# Designing a minibinder against a Streptomyces RidA family protein

The target is a RidA family protein from an unclassified Streptomyces.

Target sequence: MASNPDQLHETPGYHHITVVEAGRTAYLAGQCPLDPDGSLVGSGSLDAQIDQVAANALAALTAVGAQPQHVVRSVIYVCSDDTDVLGAAWRRLTGSVIGPAFTTASTLLGVTQLGFGGQLVEVDLTASLPE

Starting binder sequence: DEIEYAKKLYEEVKDHAPDDYKDKKVLNIQATDHFVIVKYSGGYLSIFWLKNGKVKYVDAFSFDENGYLIESLRLNLEKQQ

Every structure and binding effect described here, however plausible, is computed rather than measured.

Trial 1. Q: Is predicted binding impaired by the binder replacements Leu45Arg + Phe61Met + Leu69Ile? A: Yes, it is impaired, so the starting design remains the baseline, the best design so far. Arg45 keeps target Leu58 but trades packing against Thr62 for a hydrogen bond to Gln67. Met61 loses target Ala63, while Ile69 adds Thr62. Binder Phe63 and Gly67 also reach target Gln67, but hydrogen bonds to target Asp37 and Glu131 disappear. The gains apparently do not cover the losses.

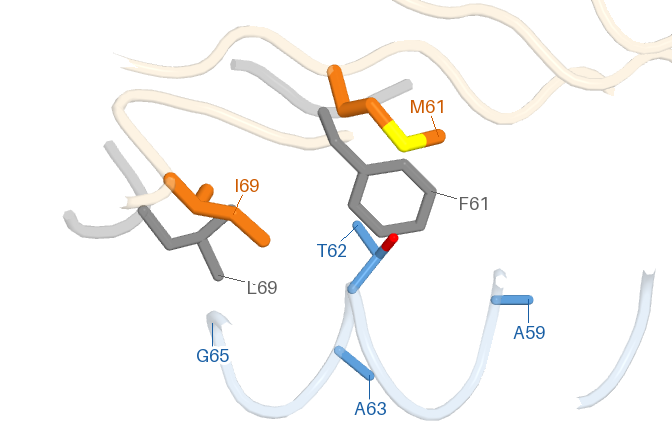
Leu69Ile and Phe61Met, with old side chains gray and new ones orange, beside target Ala59, Thr62, Ala63 and Gly65 in blue. These views use one predicted model apiece and draw its polar contacts as dashes; the discussion ignores those that don't recur across predictions.

Trial 2. Q: What is the binding consequence of Ile37Tyr + Leu45Tyr + Arg74His? A: Predicted binding is greatly reduced, and the baseline stands. Binder Ile37 and Leu45 together cover target Ala55, Leu58, Thr62 and Val97, whereas Arg74 only grazes target Pro36. The variant cannot be placed reliably on the target. Two bulky, hydroxyl-tipped rings may fit poorly on this largely nonpolar patch.

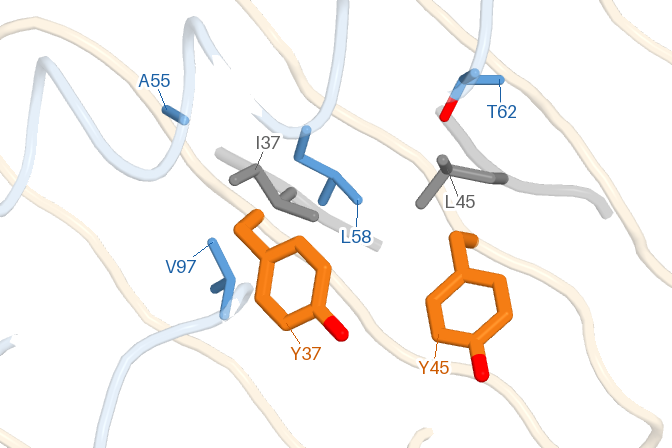
Ile37Tyr and Leu45Tyr with target Ala55, Leu58, Thr62 and Val97.

Trial 3. Q: Does the Asn28Lys + His34Tyr + Lys56Arg variant bind more tightly than the baseline? A: Yes, it is predicted to, and it becomes the baseline. Binder position 28 makes no lasting contact either way. Tyr34 rests on target Val41, as histidine does. Arg56 keeps the salt bridge to target Asp37, while packing against that aspartate passes to binder Tyr57. The larger ring at 34 may cover the valine better, but no replacement can be credited alone.

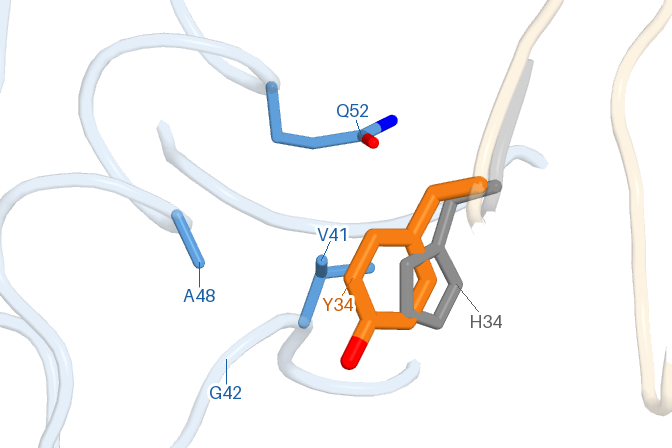
His34Tyr with target Val41, Gly42, Ala48 and Gln52.

Trial 4. Q: Put plainly, does Tyr57Lys + Phe63Ser help or harm binding? A: It harms predicted binding badly and is dropped. In the baseline, Tyr57 lies against target Pro36 and Asp37 and hydrogen-bonds to the latter, while Phe63 meets target Thr62 and Gly65. No dependable complex emerges for the variant, plausibly because two broad aromatic surfaces go at once.

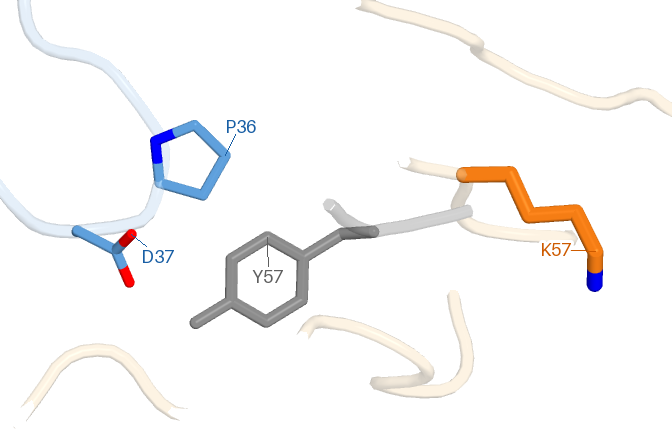
Tyr57Lys, laid onto the earlier design's pose, with target Pro36 and Asp37.

Trial 5. Q: Is binding impaired by Gln30Ile + Trp49Lys? A: Yes, severely in the prediction, so the baseline holds. Binder Gln30 touches target Val97, and Trp49 spans target Pro36, Ala55 and Asn56, bridging a loop and a helix. With both replaced, the binder's position is uncertain. A thin, charged lysine is probably a poor substitute for the wide indole ring.

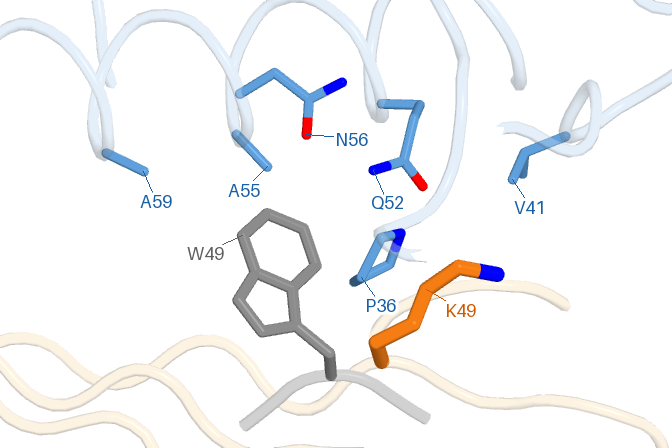
Trp49Lys with target Pro36, Val41, Gln52, Ala55, Asn56 and Ala59.

Trial 6. Q: How would you sum up the effect of Leu45Asn + Arg56Lys + Leu69Phe? A: Modelled binding is reduced, and nothing is kept. Asn45 gives up leucine's hold on target Leu58 and Thr62, Phe69 keeps target Gly65 but loses Ala63, and Lys56 still pairs with target Asp37. Binder Phe61 also loses target Ala63, and Phe63 shifts from target Thr62 to Ala66 and Gln67. Thinner nonpolar coverage of the helical surface is a likely cost.

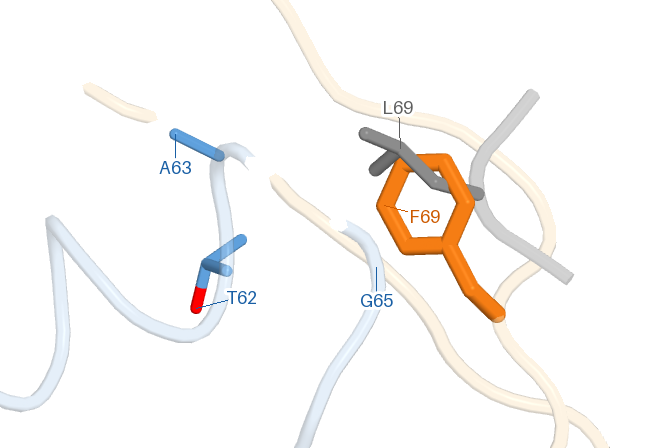
Leu69Phe with target Thr62, Ala63 and Gly65.

Trial 7. Q: Does Tyr34Phe + Ile37Val + Phe61Leu give tighter binding than the baseline? A: No, predicted binding is far weaker, and the baseline stays. There, Tyr34 meets target Val41, Ile37 meets target Ala55, Leu58 and Val97, and Phe61 meets target Thr62 and Ala63. The variant yields no trustworthy bound arrangement. Each replacement is conservative but smaller, which suggests that size and shape matter as well as hydrophobicity.

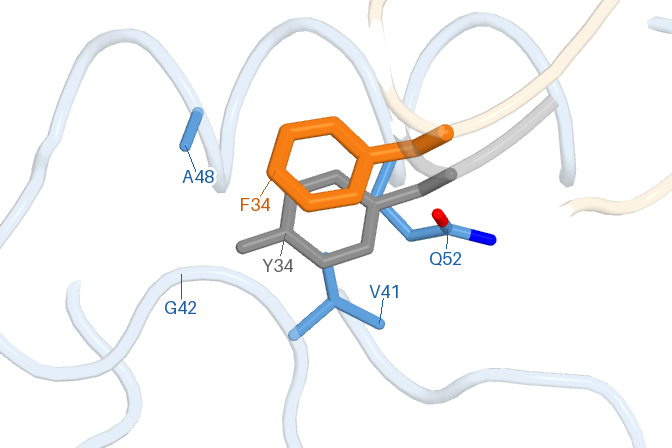
Tyr34Phe with target Val41, Gly42, Ala48 and Gln52.

Trial 8. Q: Does Leu45Ala + Phe61His + Arg74Met help or harm? A: It does great harm to computed binding and is discarded. Binder Leu45 and Phe61, on strands 3 and 4, cover target Leu58, Thr62 and Ala63, while Arg74 is marginal. The variant's placement is too uncertain to assign contacts. Shrinking one nonpolar side chain and making another polar probably undermines their shared patch.

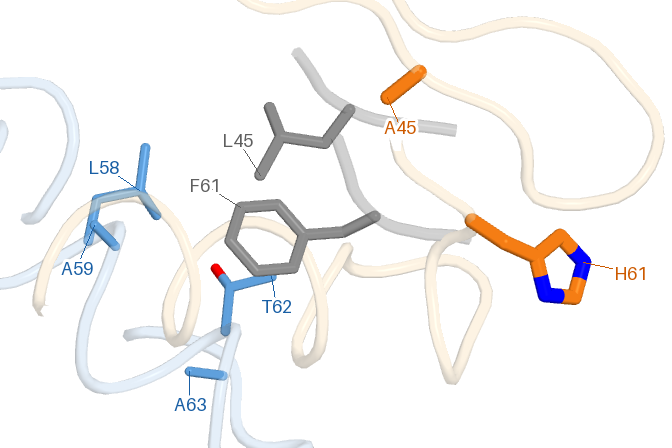
Phe61His and Leu45Ala, laid onto the earlier design's pose, with target Leu58, Ala59, Thr62 and Ala63.

Trial 9. Q: Does Trp49Ile + Arg56Lys impair binding? A: Yes, a large loss is predicted, leaving the baseline unchanged. The replacements affect the ring over target Pro36, Ala55 and Asn56 and the salt bridge to target Asp37, and no convincing complex results. Binder Lys56 makes that bridge in the starting design, so suspicion falls on losing Trp49. Isoleucine is nonpolar but may lack the reach.

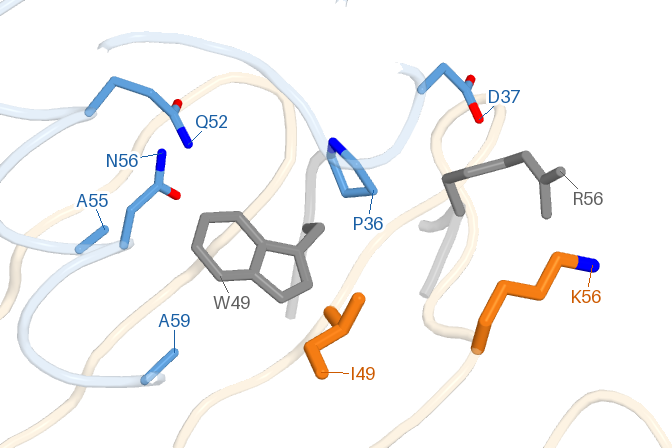
Trp49Ile and Arg56Lys with target Pro36, Asp37, Gln52, Ala55, Asn56 and Ala59.

Trial 10. Q: What does Leu45Phe + Lys51Thr + Tyr57Phe mean for binding? A: Much reduced binding is expected, so the baseline remains. Phe45, though larger, loses leucine's contacts with target Leu58 and Thr62. Thr51 forfeits the salt bridges to target Asp35 and Asp37. Phe57 keeps target Pro36 but loses both packing and the hydrogen bond to Asp37. Leaving this acidic loop with fewer polar partners likely contributes.

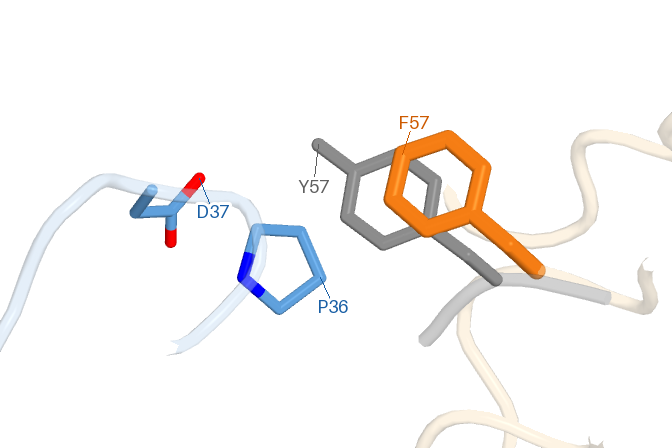
Tyr57Phe with target Pro36 and Asp37.

Trial 11. Q: Does the Lys25Glu + Tyr68Lys variant hold the target more tightly than the baseline? A: Yes, as modelled, and it is the new baseline. Binder loop position 25 has no persistent contact before or after. Lys68, also in a loop, abandons tyrosine's packing on target Glu131 and its hydrogen bond to that residue's backbone. The contacts do not explain the gain, though longer-range attraction between lysine and the glutamate is conceivable.

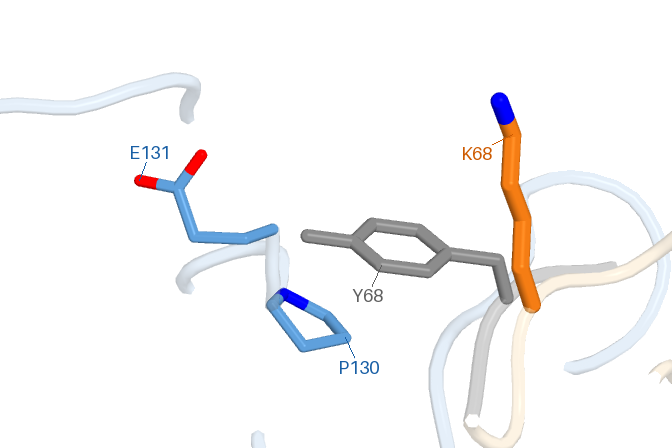
Tyr68Lys with target Pro130 and Glu131.

Trial 12. Q: Is Asp1Ser + His16Lys + Gln30Tyr a help or a harm? A: Neither, really: predicted binding is about the same, and the baseline is retained. Binder positions 1 and 16 do not engage the target, and Tyr30, on strand 1, meets target Val97 as glutamine does. New contacts from binder Tyr34 to target Ala48 and from binder Phe61 to target Ala59 bring no evident net benefit.

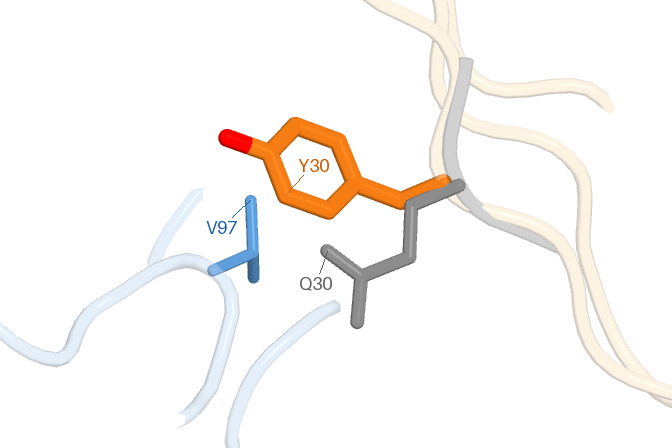
Gln30Tyr with target Val97.

Trial 13. Q: Is binding impaired by Asp1Ser + Gln30Tyr + Lys79Leu? A: Not at all; predicted binding is enhanced, and all three enter the baseline. Tyr30 again takes glutamine's place against target Val97, and binder positions 1 and 79 make no stable contact in either form. Comparison with trial 12 points to adding Lys79Leu or omitting His16Lys, for reasons the contacts do not reveal.

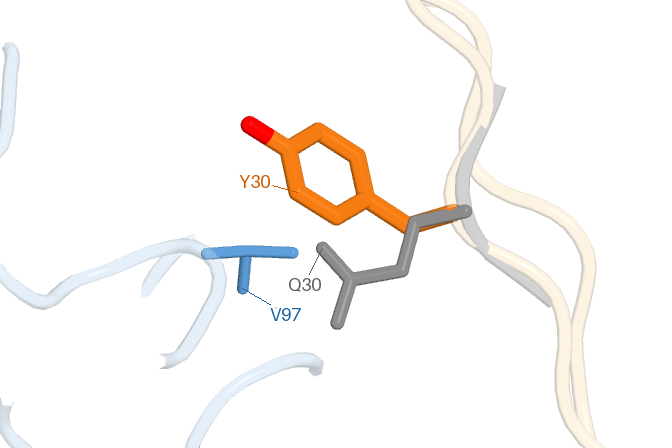
Gln30Tyr beside target Val97.

Trial 14. Q: What is the binding consequence of Tyr30Phe + Leu69Val? A: Computed binding falls sharply, and neither replacement is kept. Phe30 preserves the contact with target Val97, while Val69 keeps target Gly65 and exchanges Ala63 for Thr62. The missing hydroxyl or the shorter loop side chain may matter, but such modest contact changes do not explain so large a drop.

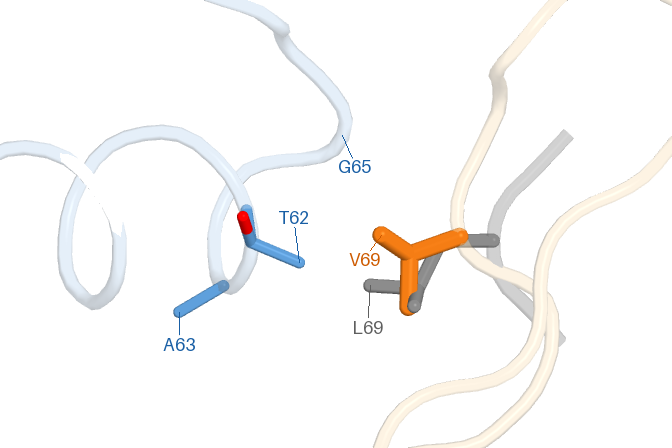
Leu69Val with target Thr62, Ala63 and Gly65.

Trial 15. Q: Does the Phe63Lys + Leu69Gln variant bind more tightly than the baseline? A: No, less tightly by prediction, so the baseline stands. Lys63 loses the ring's contact with target Thr62. Where Leu69 sits against target Ala63 and Gly65, glutamine merely brushes that stretch. Polar side chains seem ill suited here, even with new contacts to target Ala48 and Ala59 elsewhere.

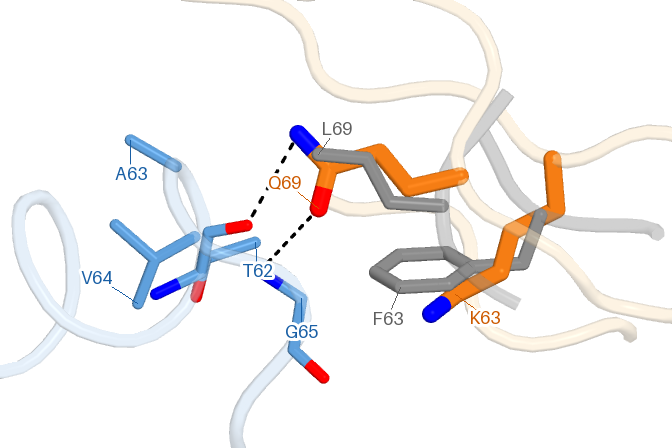
Leu69Gln and Phe63Lys with target Thr62, Ala63, Val64 and Gly65.

Trial 16. Q: Does Phe35Tyr + Lys68Asp help or harm binding? A: It harms predicted binding and is not adopted. Tyr35, on strand 2, retains packing against target Asp51 and Ala55 and adds a hydrogen bond to the Asp51 backbone. Asp68 skims target Glu131, where lysine has no lasting contact. Repulsion between the acids, or the cost of taking a hydroxyl out of water, may outweigh the new bond.

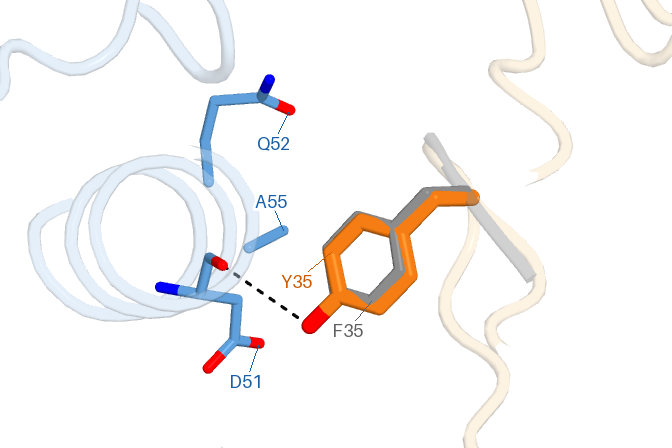
Phe35Tyr with target Asp51, Gln52 and Ala55.

The best design overall comes from trial 13 and is predicted to bind far better than the start. It carries Asp1Ser + Lys25Glu + Asn28Lys + Gln30Tyr + His34Tyr + Lys56Arg + Tyr68Lys + Lys79Leu, and its interface is modelled with confidence.

Final binder sequence: SEIEYAKKLYEEVKDHAPDDYKDKEVLKIYATDYFVIVKYSGGYLSIFWLKNGKVRYVDAFSFDENGKLIESLRLNLELQQ

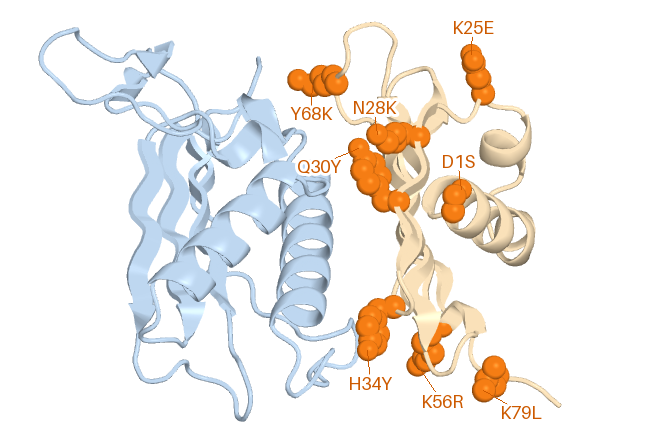
The final complex, with the target pale blue, the binder pale orange and side chains that differ from the start as orange spheres.

What, then, does this target want from a binder? Over its helical surface from Asp51 to Ala63, the predictions favor well-fitted nonpolar side chains: aromatic Phe35, Trp49, Phe61 and Phe63, and aliphatic Ile37, Leu45, Ile47 and Leu69 on the binder. At the target's Asp35–Asp37 loop, they favor positive charges at binder positions 51 and 56, with Tyr57 supplying both a ring and a hydrogen bond. Binder Tyr30 and Tyr34 cover target Val97 and Val41, respectively, while direct contact with target Glu131 appears dispensable.

Because the replacements come in groups, lessons about single positions remain inferences. Taken together, the predictions weigh against shrinking Trp49, resizing the nonpolar contact residues or making them polar, stripping partners from the target's acidic loop, and assuming that an extra contact makes a better binder.